The surface this binder covers is a ridge on L-fucose mutarotase, built mostly from one helix and the loop that follows it, with the start of a second helix and two strand residues at its edges. It mixes greasy patches with charged side chains, so a binder has to satisfy both. The binder is a 94-residue helical miniprotein. Every structure here is a computed model, and whether a substitution helps or hurts binding is likewise a computed prediction that no experiment has checked.

Target, L-fucose mutarotase: MLKGIPTRIGSDLLKALADMGHGDLIIIADDFYPPITKTPGGVSIQAKGNTAAEMIEDILKLMPLDVDYCEHPVEYMVPDQDAGVSMDRPKVWDDAVEAVVRNGYAPKIVGEIERTKFYEKAGKAYVTVCTSERQPYGCFILQKGVL

Starting binder: QSLEEKARRLRRLFRAVASYVGNPEGLERVAERNIEQLAQGADQLEQILFAYFLAEYRGDAQAEEQARQATRQFLEQNLSEDDAQELYDLMFNQ

Here is the predicted structure of the unmutated complex.
């Protein structure tokens, strides 16, 4: 164990976070997400045993968000508007907003992205973190900023 | 958890609040002047401010007003009358 590194951050994830550049994307994926299909050329990292919000909170202790160049450097997946989905707001979205706020960011930097557009954007991601998140639509895109 | 750690938690929360207000420097100054008193109740204040952030984020005006009133009550219970009013105004009336 290294001092100052959250215990949820394994060596593979630590390397990925260090290698990411300004504007690069990291996906925080629920337990159902197919990382190889959605990001064929990207890196997939297993973080089973953790929720999405737990991983977000610990990643943001190390990785800055792109608040200077991006309106929503954190985005959560929502159903496509034309899919006819009606559902209660999943708690995982609020848990993620709390993780963002605990890291000193305003809630307004968190935005929504429809499922189809999520997958399109995810095709450009540097890394996908595969969590054990079981709540529906518990998938997120984070954009790395600068210190 | 030490009082120093609680104060660091609150400083991060007040930085997030500062992004919403018309006088962010004034807000951070008054919060810092009172940080030790605020940190005594850090868990309670954190819960109240999370309720405020989530209500604002959801567009829930009733929940937002309830969280603002809970904030006022917390500040009045923990700070001088003048500092409680000043901090409340910097947070919500700018």

On the target, Asp94, Val97, Glu98, Val101, Arg102 and Asn103 lie along the first helix. Gly104, Tyr105 and Ala106 form the loop after it, and Pro107 and Lys108 open the next helix. Arg89 sits in another loop, and Tyr76 and Val110 in strands.

The binder meets this surface with two helices. From helix 1, Arg12 hydrogen-bonds to the backbone of the target's Arg102, Ala16 rests on Gly104, and Tyr20 covers Ala106 and Pro107. From helix 2, Phe50, Phe53 and Leu54 line the greasy stretch from Asp94 to Pro107, Tyr57 hydrogen-bonds to Tyr76, and Arg58 forms a salt bridge with Asp94 while sitting near the like-charged Arg89. This starting binder is the first current lead.

## Design 1: Phe53His

Should Phe53His be made, recognition of the target is predicted to deteriorate. The current lead stays as it is. Phe53, on binder helix 2, lies against the target's Val101 and Pro107, both apolar. The model does not settle on a reliable placement for the histidine variant, so its new contacts cannot be read. A likely reason is polarity: histidine is a less comfortable neighbor for two greasy residues than phenylalanine.

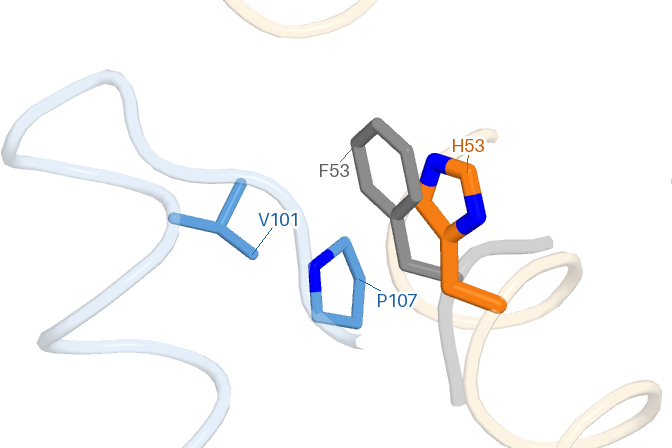
Close-up of Phe53His laid onto the earlier design's pose, with the old side chain gray, the new one orange, and the target's Val101 and Pro107 blue. The close-ups each come from a single predicted structure, whose polar contacts are dashed; the text follows the consensus of the predictions, so the two can differ.

## Design 2: Arg58Leu

Due to Arg58Leu, the interaction is undermined, according to the prediction, and the substitution is not carried forward. Arg58, on helix 2, pairs its positive charge with the target's Asp94, though the target's Arg89 is also close by. Leucine carries no charge, so it cannot keep the salt bridge, and that loss probably outweighs any relief from the nearby like charge. Where the leucine ends up is not predicted with confidence.

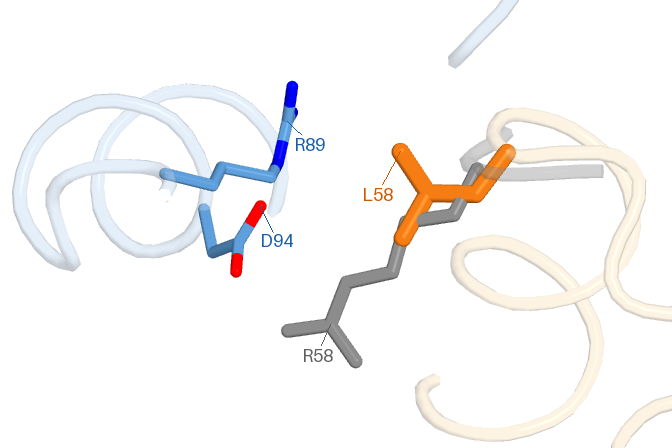
Close-up of Arg58Leu, with the target's Arg89 and Asp94.

## Design 3: Arg12Met + Phe50Trp + Phe53Leu

Per the model, binding after Arg12Met + Phe50Trp + Phe53Leu, relative to the current lead, moves downward. The lead is kept. Before the change, Arg12 on helix 1 hydrogen-bonds to the backbone of the target's Arg102. On helix 2, Phe50 covers Glu98, Val101 and Arg102, while Phe53 covers Val101 and Pro107. The new arrangement is too uncertain to describe. Three interface positions change at once, so the predicted loss cannot be pinned on any one of them.

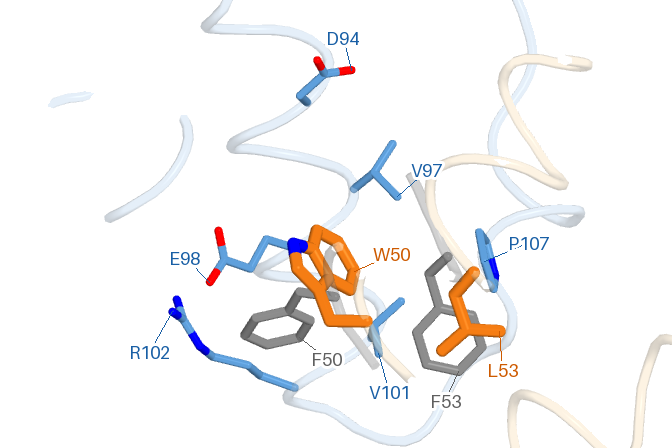
Close-up of Phe50Trp and Phe53Leu, with the target's Asp94, Val97, Glu98, Val101, Arg102 and Pro107.

## Design 4: Arg58Gln

From what the model says, Arg58Gln likely diminishes binding, and the current lead is unchanged. This is the helix 2 position that forms the salt bridge with the target's Asp94. Glutamine is polar and can hydrogen-bond, but it has no charge. The inference is that polarity alone does not replace the positive charge facing Asp94. The variant's own contacts remain unresolved.

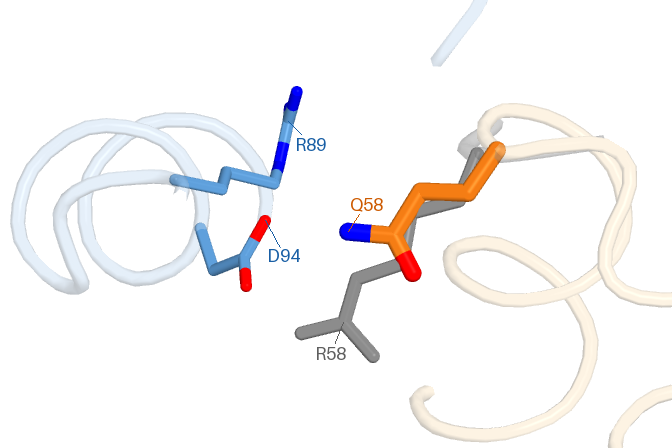
Close-up of Arg58Gln laid onto the earlier design's pose, with the target's Arg89 and Asp94.

## Design 5: Ser19Leu

Ser19Leu is worth a look, because it is predicted to impair binding to the target. It is set aside. Ser19, on helix 1, only grazes the target's Ala106 and Lys108, so little contact is at stake in the starting side chain. Leucine is larger and greasier, and may be poorly accommodated beside a charged lysine. That is a tentative reading, since the model offers no dependable view of the new side chain.

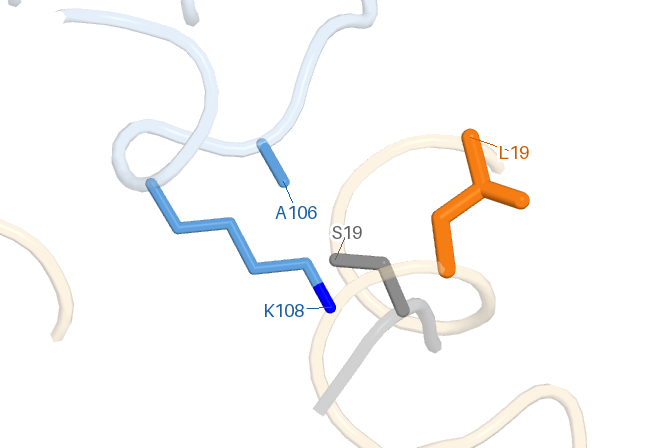
Close-up of Ser19Leu, with the target's Ala106 and Lys108.

## Design 6: Arg15Asn

The Arg15Asn variant of this binder is predicted to be a weaker binder than the current lead, which therefore stands. Arg15, on helix 1, makes only slight contact with the target's Gly104. Asparagine is shorter and uncharged, but the contacts give no clear reason for the loss, and the variant's placement is not trustworthy enough to supply one.

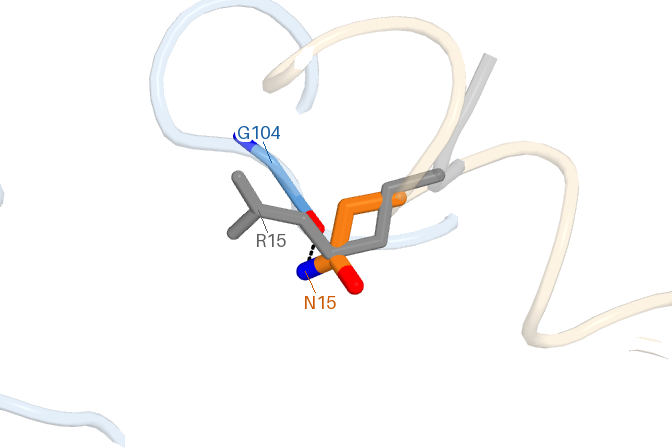
Close-up of Arg15Asn, with the target's Gly104.

## Design 7: Leu27Val + Phe50Ile + Gln77Arg

Should Leu27Val + Phe50Ile + Gln77Arg be made, recognition of the target is predicted to improve by a large margin. All three substitutions are carried forward in a new current lead. Only position 50, on helix 2, touches the target: phenylalanine lies over Glu98, Val101 and Arg102, while isoleucine keeps Glu98 and Val101 but leaves Arg102. Positions 27 (helix 2) and 77 (helix 3) have no steady contact before or after. Isoleucine is smaller yet still greasy, which may suit Val101, but the three changes were not separated and the credit stays shared.

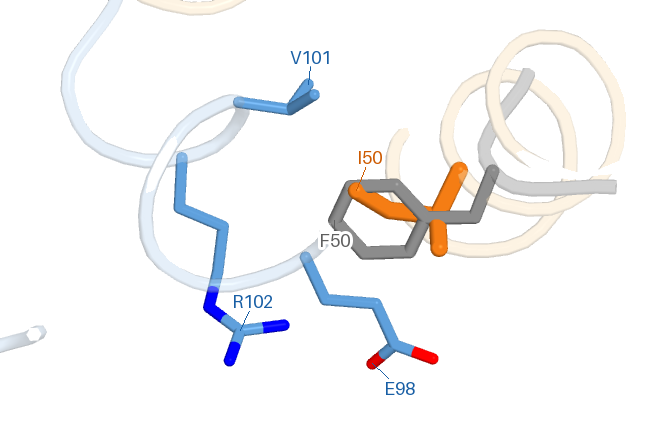
Close-up of Phe50Ile, with the target's Glu98, Val101 and Arg102.

## Design 8: Phe53Tyr

Due to Phe53Tyr, the interaction is undermined in the prediction, and the lead keeps its phenylalanine. Phe53 touches the target's Val101 and Pro107; tyrosine keeps only Pro107. Elsewhere, the binder's Tyr20 gains contact with Lys108 and Ile50 with Arg102, yet these do not make up the difference. Tyrosine adds a polar hydroxyl to the ring, which plausibly fits less well in this apolar spot.

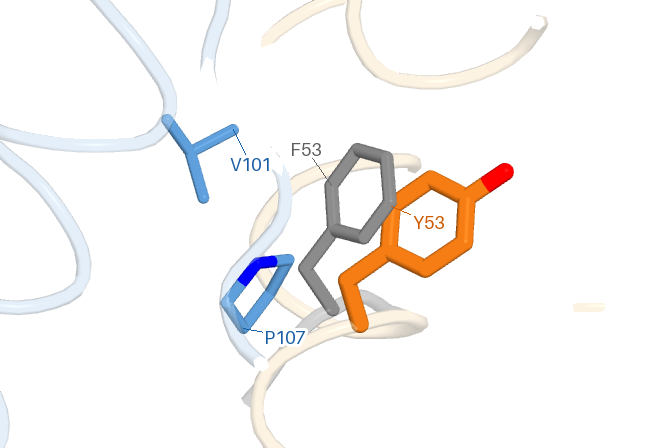
Close-up of Phe53Tyr, with the target's Val101 and Pro107.

## Design 9: Arg12Leu

Per the model, binding after Arg12Leu, relative to the current lead, moves upward, and by a large margin. The variant becomes the new current lead. In the previous lead, Arg12 on helix 1 hydrogen-bonds to the backbone of the target's Arg102 and touches Asn103. Leucine gives up that hydrogen bond and instead lies against Arg102, Asn103 and Gly104. The likely gain is broader apolar contact, together with removal of a positive charge from beside the target's own arginine. This is a single substitution, so the predicted gain belongs to it.

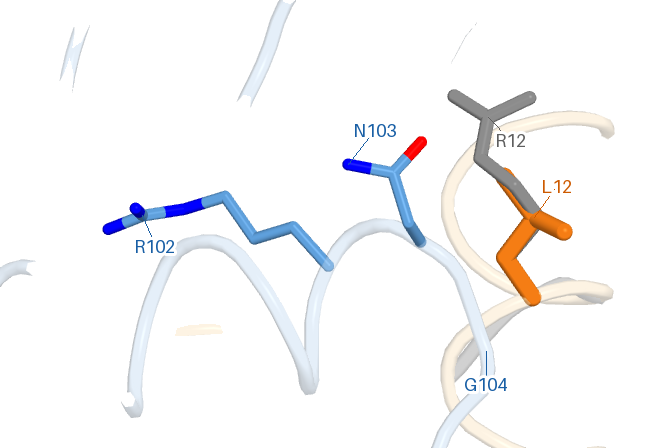
Close-up of Arg12Leu, with the target's Arg102, Asn103 and Gly104.

## Design 10: Glu46Met

From what the model says, Glu46Met likely diminishes binding, so glutamate stays in the lead. Glu46, on helix 2, forms a salt bridge with the target's Arg102, whereas methionine has no steady contact with the target. Leu12 also loses Gly104, while Tyr57 gains Val110. The simplest inference is that an uncharged side chain leaves Arg102 without its partner.

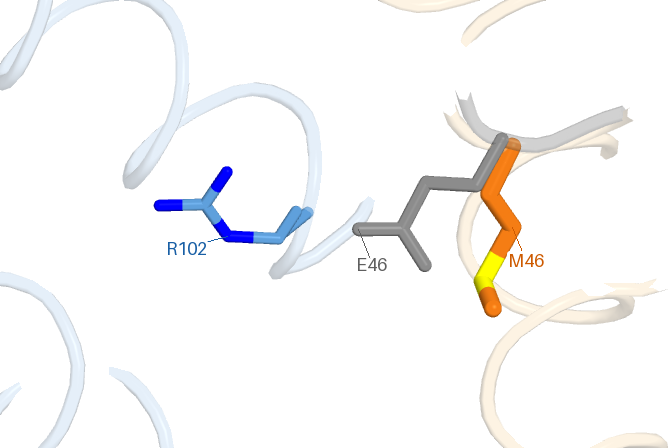
Close-up of Glu46Met, with the target's Arg102.

## Design 11: Tyr20Gln

Tyr20Gln is worth a look, because it is predicted to improve binding to the target. It is carried forward, making a new current lead. Tyr20, on helix 1, covers the target's Ala106 and Pro107; glutamine keeps only Ala106. At the same time, Ala16 gains a hydrogen bond, backbone to backbone, with Gly104. Perhaps the smaller side chain lets helix 1 sit closer to the loop, though the contacts alone do not prove it.

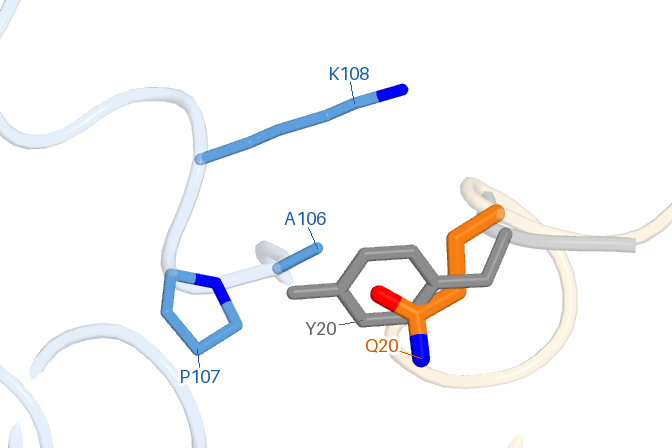
Close-up of Tyr20Gln, with the target's Ala106, Pro107 and Lys108.

## Design 12: Gln69Glu

The Gln69Glu variant of this binder is predicted to be about the same as the current lead in binding, and it is not carried forward. Position 69, on helix 3, has no steady contact with the target in either form. Adding a negative charge this far from the interface would be expected to matter little.

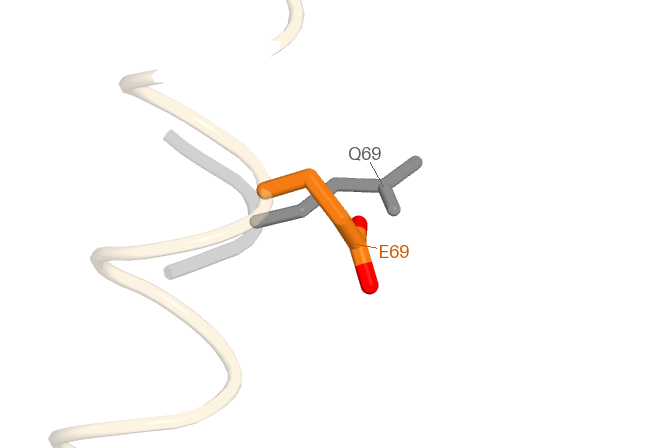
Close-up of Gln69Glu, with no target residue close enough to be drawn.

## Design 13: Ile48Val + Tyr52Trp + Phe53Ala

Should Ile48Val + Tyr52Trp + Phe53Ala be made, recognition of the target is predicted to continue roughly unaltered. The current lead remains. Positions 48 and 52, on helix 2, have no steady target contact before or after. Alanine at 53 keeps Val101 but drops Pro107, which Gln20 now touches. Ala16 reaches Val101 but loses its backbone hydrogen bond with Gly104, and Tyr57 hydrogen-bonds to the backbone of Val110. Gains and losses may balance, but the effect of alanine alone is not isolated.

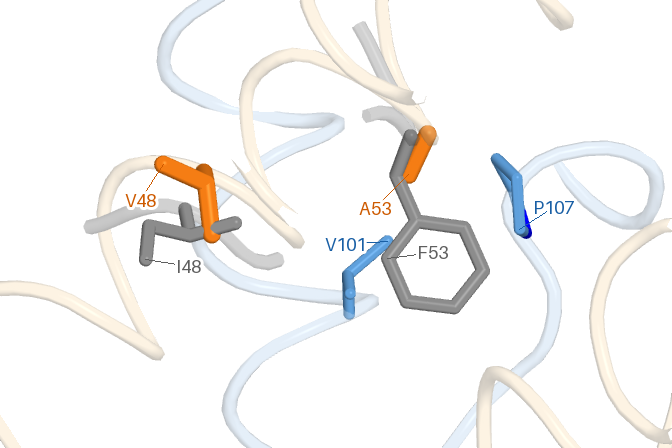
Close-up of Phe53Ala and Ile48Val, with the target's Val101 and Pro107.

## Design 14: Phe53Val

Due to Phe53Val, the interaction is undermined, the model predicts, and phenylalanine is retained. Valine still touches both Val101 and Pro107, so the direct contacts do not explain the drop. Changes nearby may: Ala16 loses its backbone hydrogen bond with Gly104 and its contact with Tyr105, though it gains Val101, and Ile50 trades Val101 for Arg102.

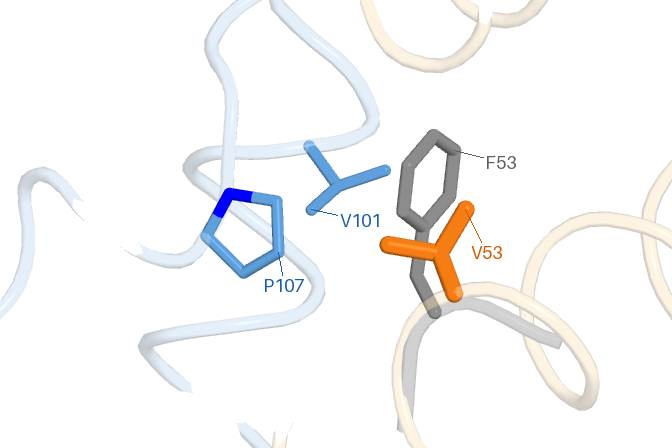
Close-up of Phe53Val, with the target's Val101 and Pro107.

## Design 15: Leu13Ser

Per the model, binding after Leu13Ser, relative to the current lead, moves downward, and the lead is kept. Leu13, on helix 1, lies against the target's Val101. Serine makes no steady contact, and Ile50 shifts from Val101 to Arg102. Serine is small and polar, so the likely cost is apolar cover over Val101.

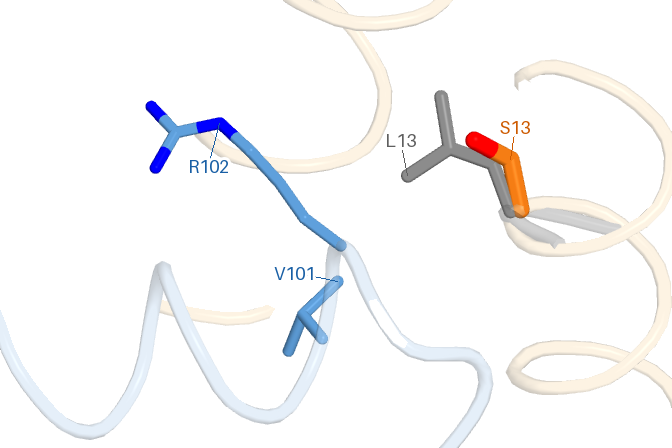
Close-up of Leu13Ser, with the target's Val101 and Arg102.

## Design 16: Ile50Gln + Tyr57Val + Arg58Asn

From what the model says, Ile50Gln + Tyr57Val + Arg58Asn likely diminishes binding, and none of it is carried forward. All three positions are on helix 2. Gln50 keeps Glu98 and Val101 and adds a hydrogen bond to the backbone of Glu98. Val57 keeps Pro107 but loses the hydrogen bond to Tyr76 and the contacts with Arg89 and Val97. Asn58 exchanges the salt bridge with Asp94 for a hydrogen bond to Arg89. The losses at 57 and 58 may outweigh the gain at 50, but the substitutions were not tested apart.

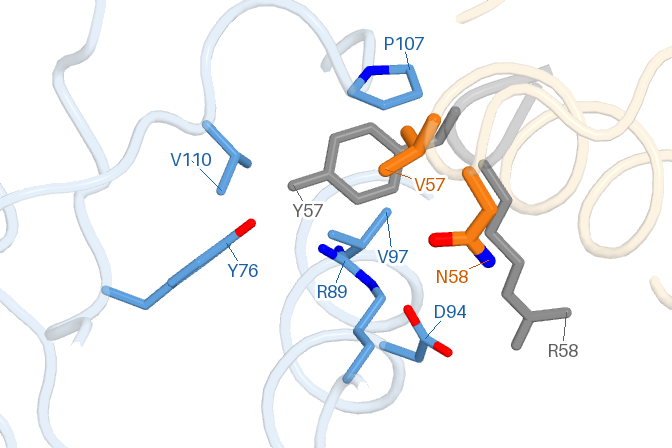
Close-up of Tyr57Val and Arg58Asn, with the target's Tyr76, Arg89, Asp94, Val97, Pro107 and Val110.

## The best design overall

The best design overall is the lead set by Tyr20Gln. It carries Arg12Leu, Tyr20Gln, Leu27Val, Phe50Ile and Gln77Arg, and is predicted to bind far better than the starting binder.

Final binder: QSLEEKARRLRLLFRAVASQVGNPEGVERVAERNIEQLAQGADQLEQILIAYFLAEYRGDAQAEEQARQATRQFLERNLSEDDAQELYDLMFNQ

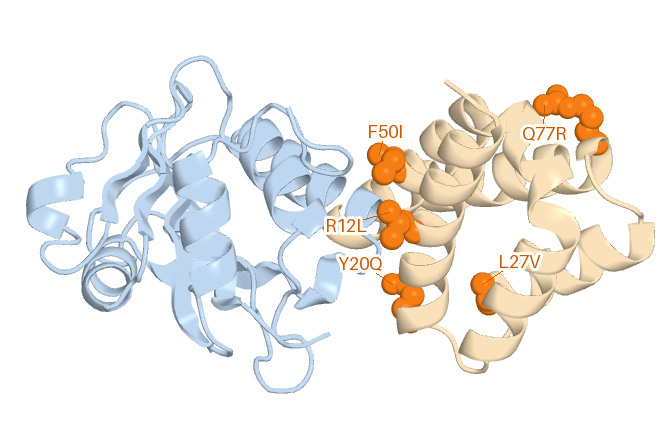
The whole final complex, with the target pale blue, the binder pale orange, and the side chains that differ from the start shown as orange spheres.

## What this target wants from a binder

The predictions favor a greasy core flanked by matched charges. On helix 1, leucine at 12 is favored over arginine, and leucine at 13 over serine, which gives up contact with the target's Val101. Ala16 sits close to Gly104 and Tyr105, and the backbone of Ser19 hydrogen-bonds to Lys108; leucine at 19 is disfavored. At 20, glutamine is preferred to tyrosine.

On helix 2, phenylalanine at 53 is favored over histidine, tyrosine and valine, each tried alone. Alanine there came out about even, but only alongside two other changes, so size is not a simple rule. Isoleucine at 50 belongs to a much improved design, though its own share is unknown. Leu54, never varied, covers Asp94, Val97 and Glu98.

Charge matters at the edges. The predictions favor a negative side chain at 46 to meet Arg102, and a positive one at 58 to meet Asp94, where neither leucine nor glutamine serves as well. Tyr57 bonds to Tyr76 and is best kept, although its replacement was tried only in company. What to avoid, then, is neutralizing either charged position, placing polar groups against Val101 and Pro107, and assuming that more contact always means better predicted binding: Tyr20Gln touches less with its own side chain and still comes out ahead.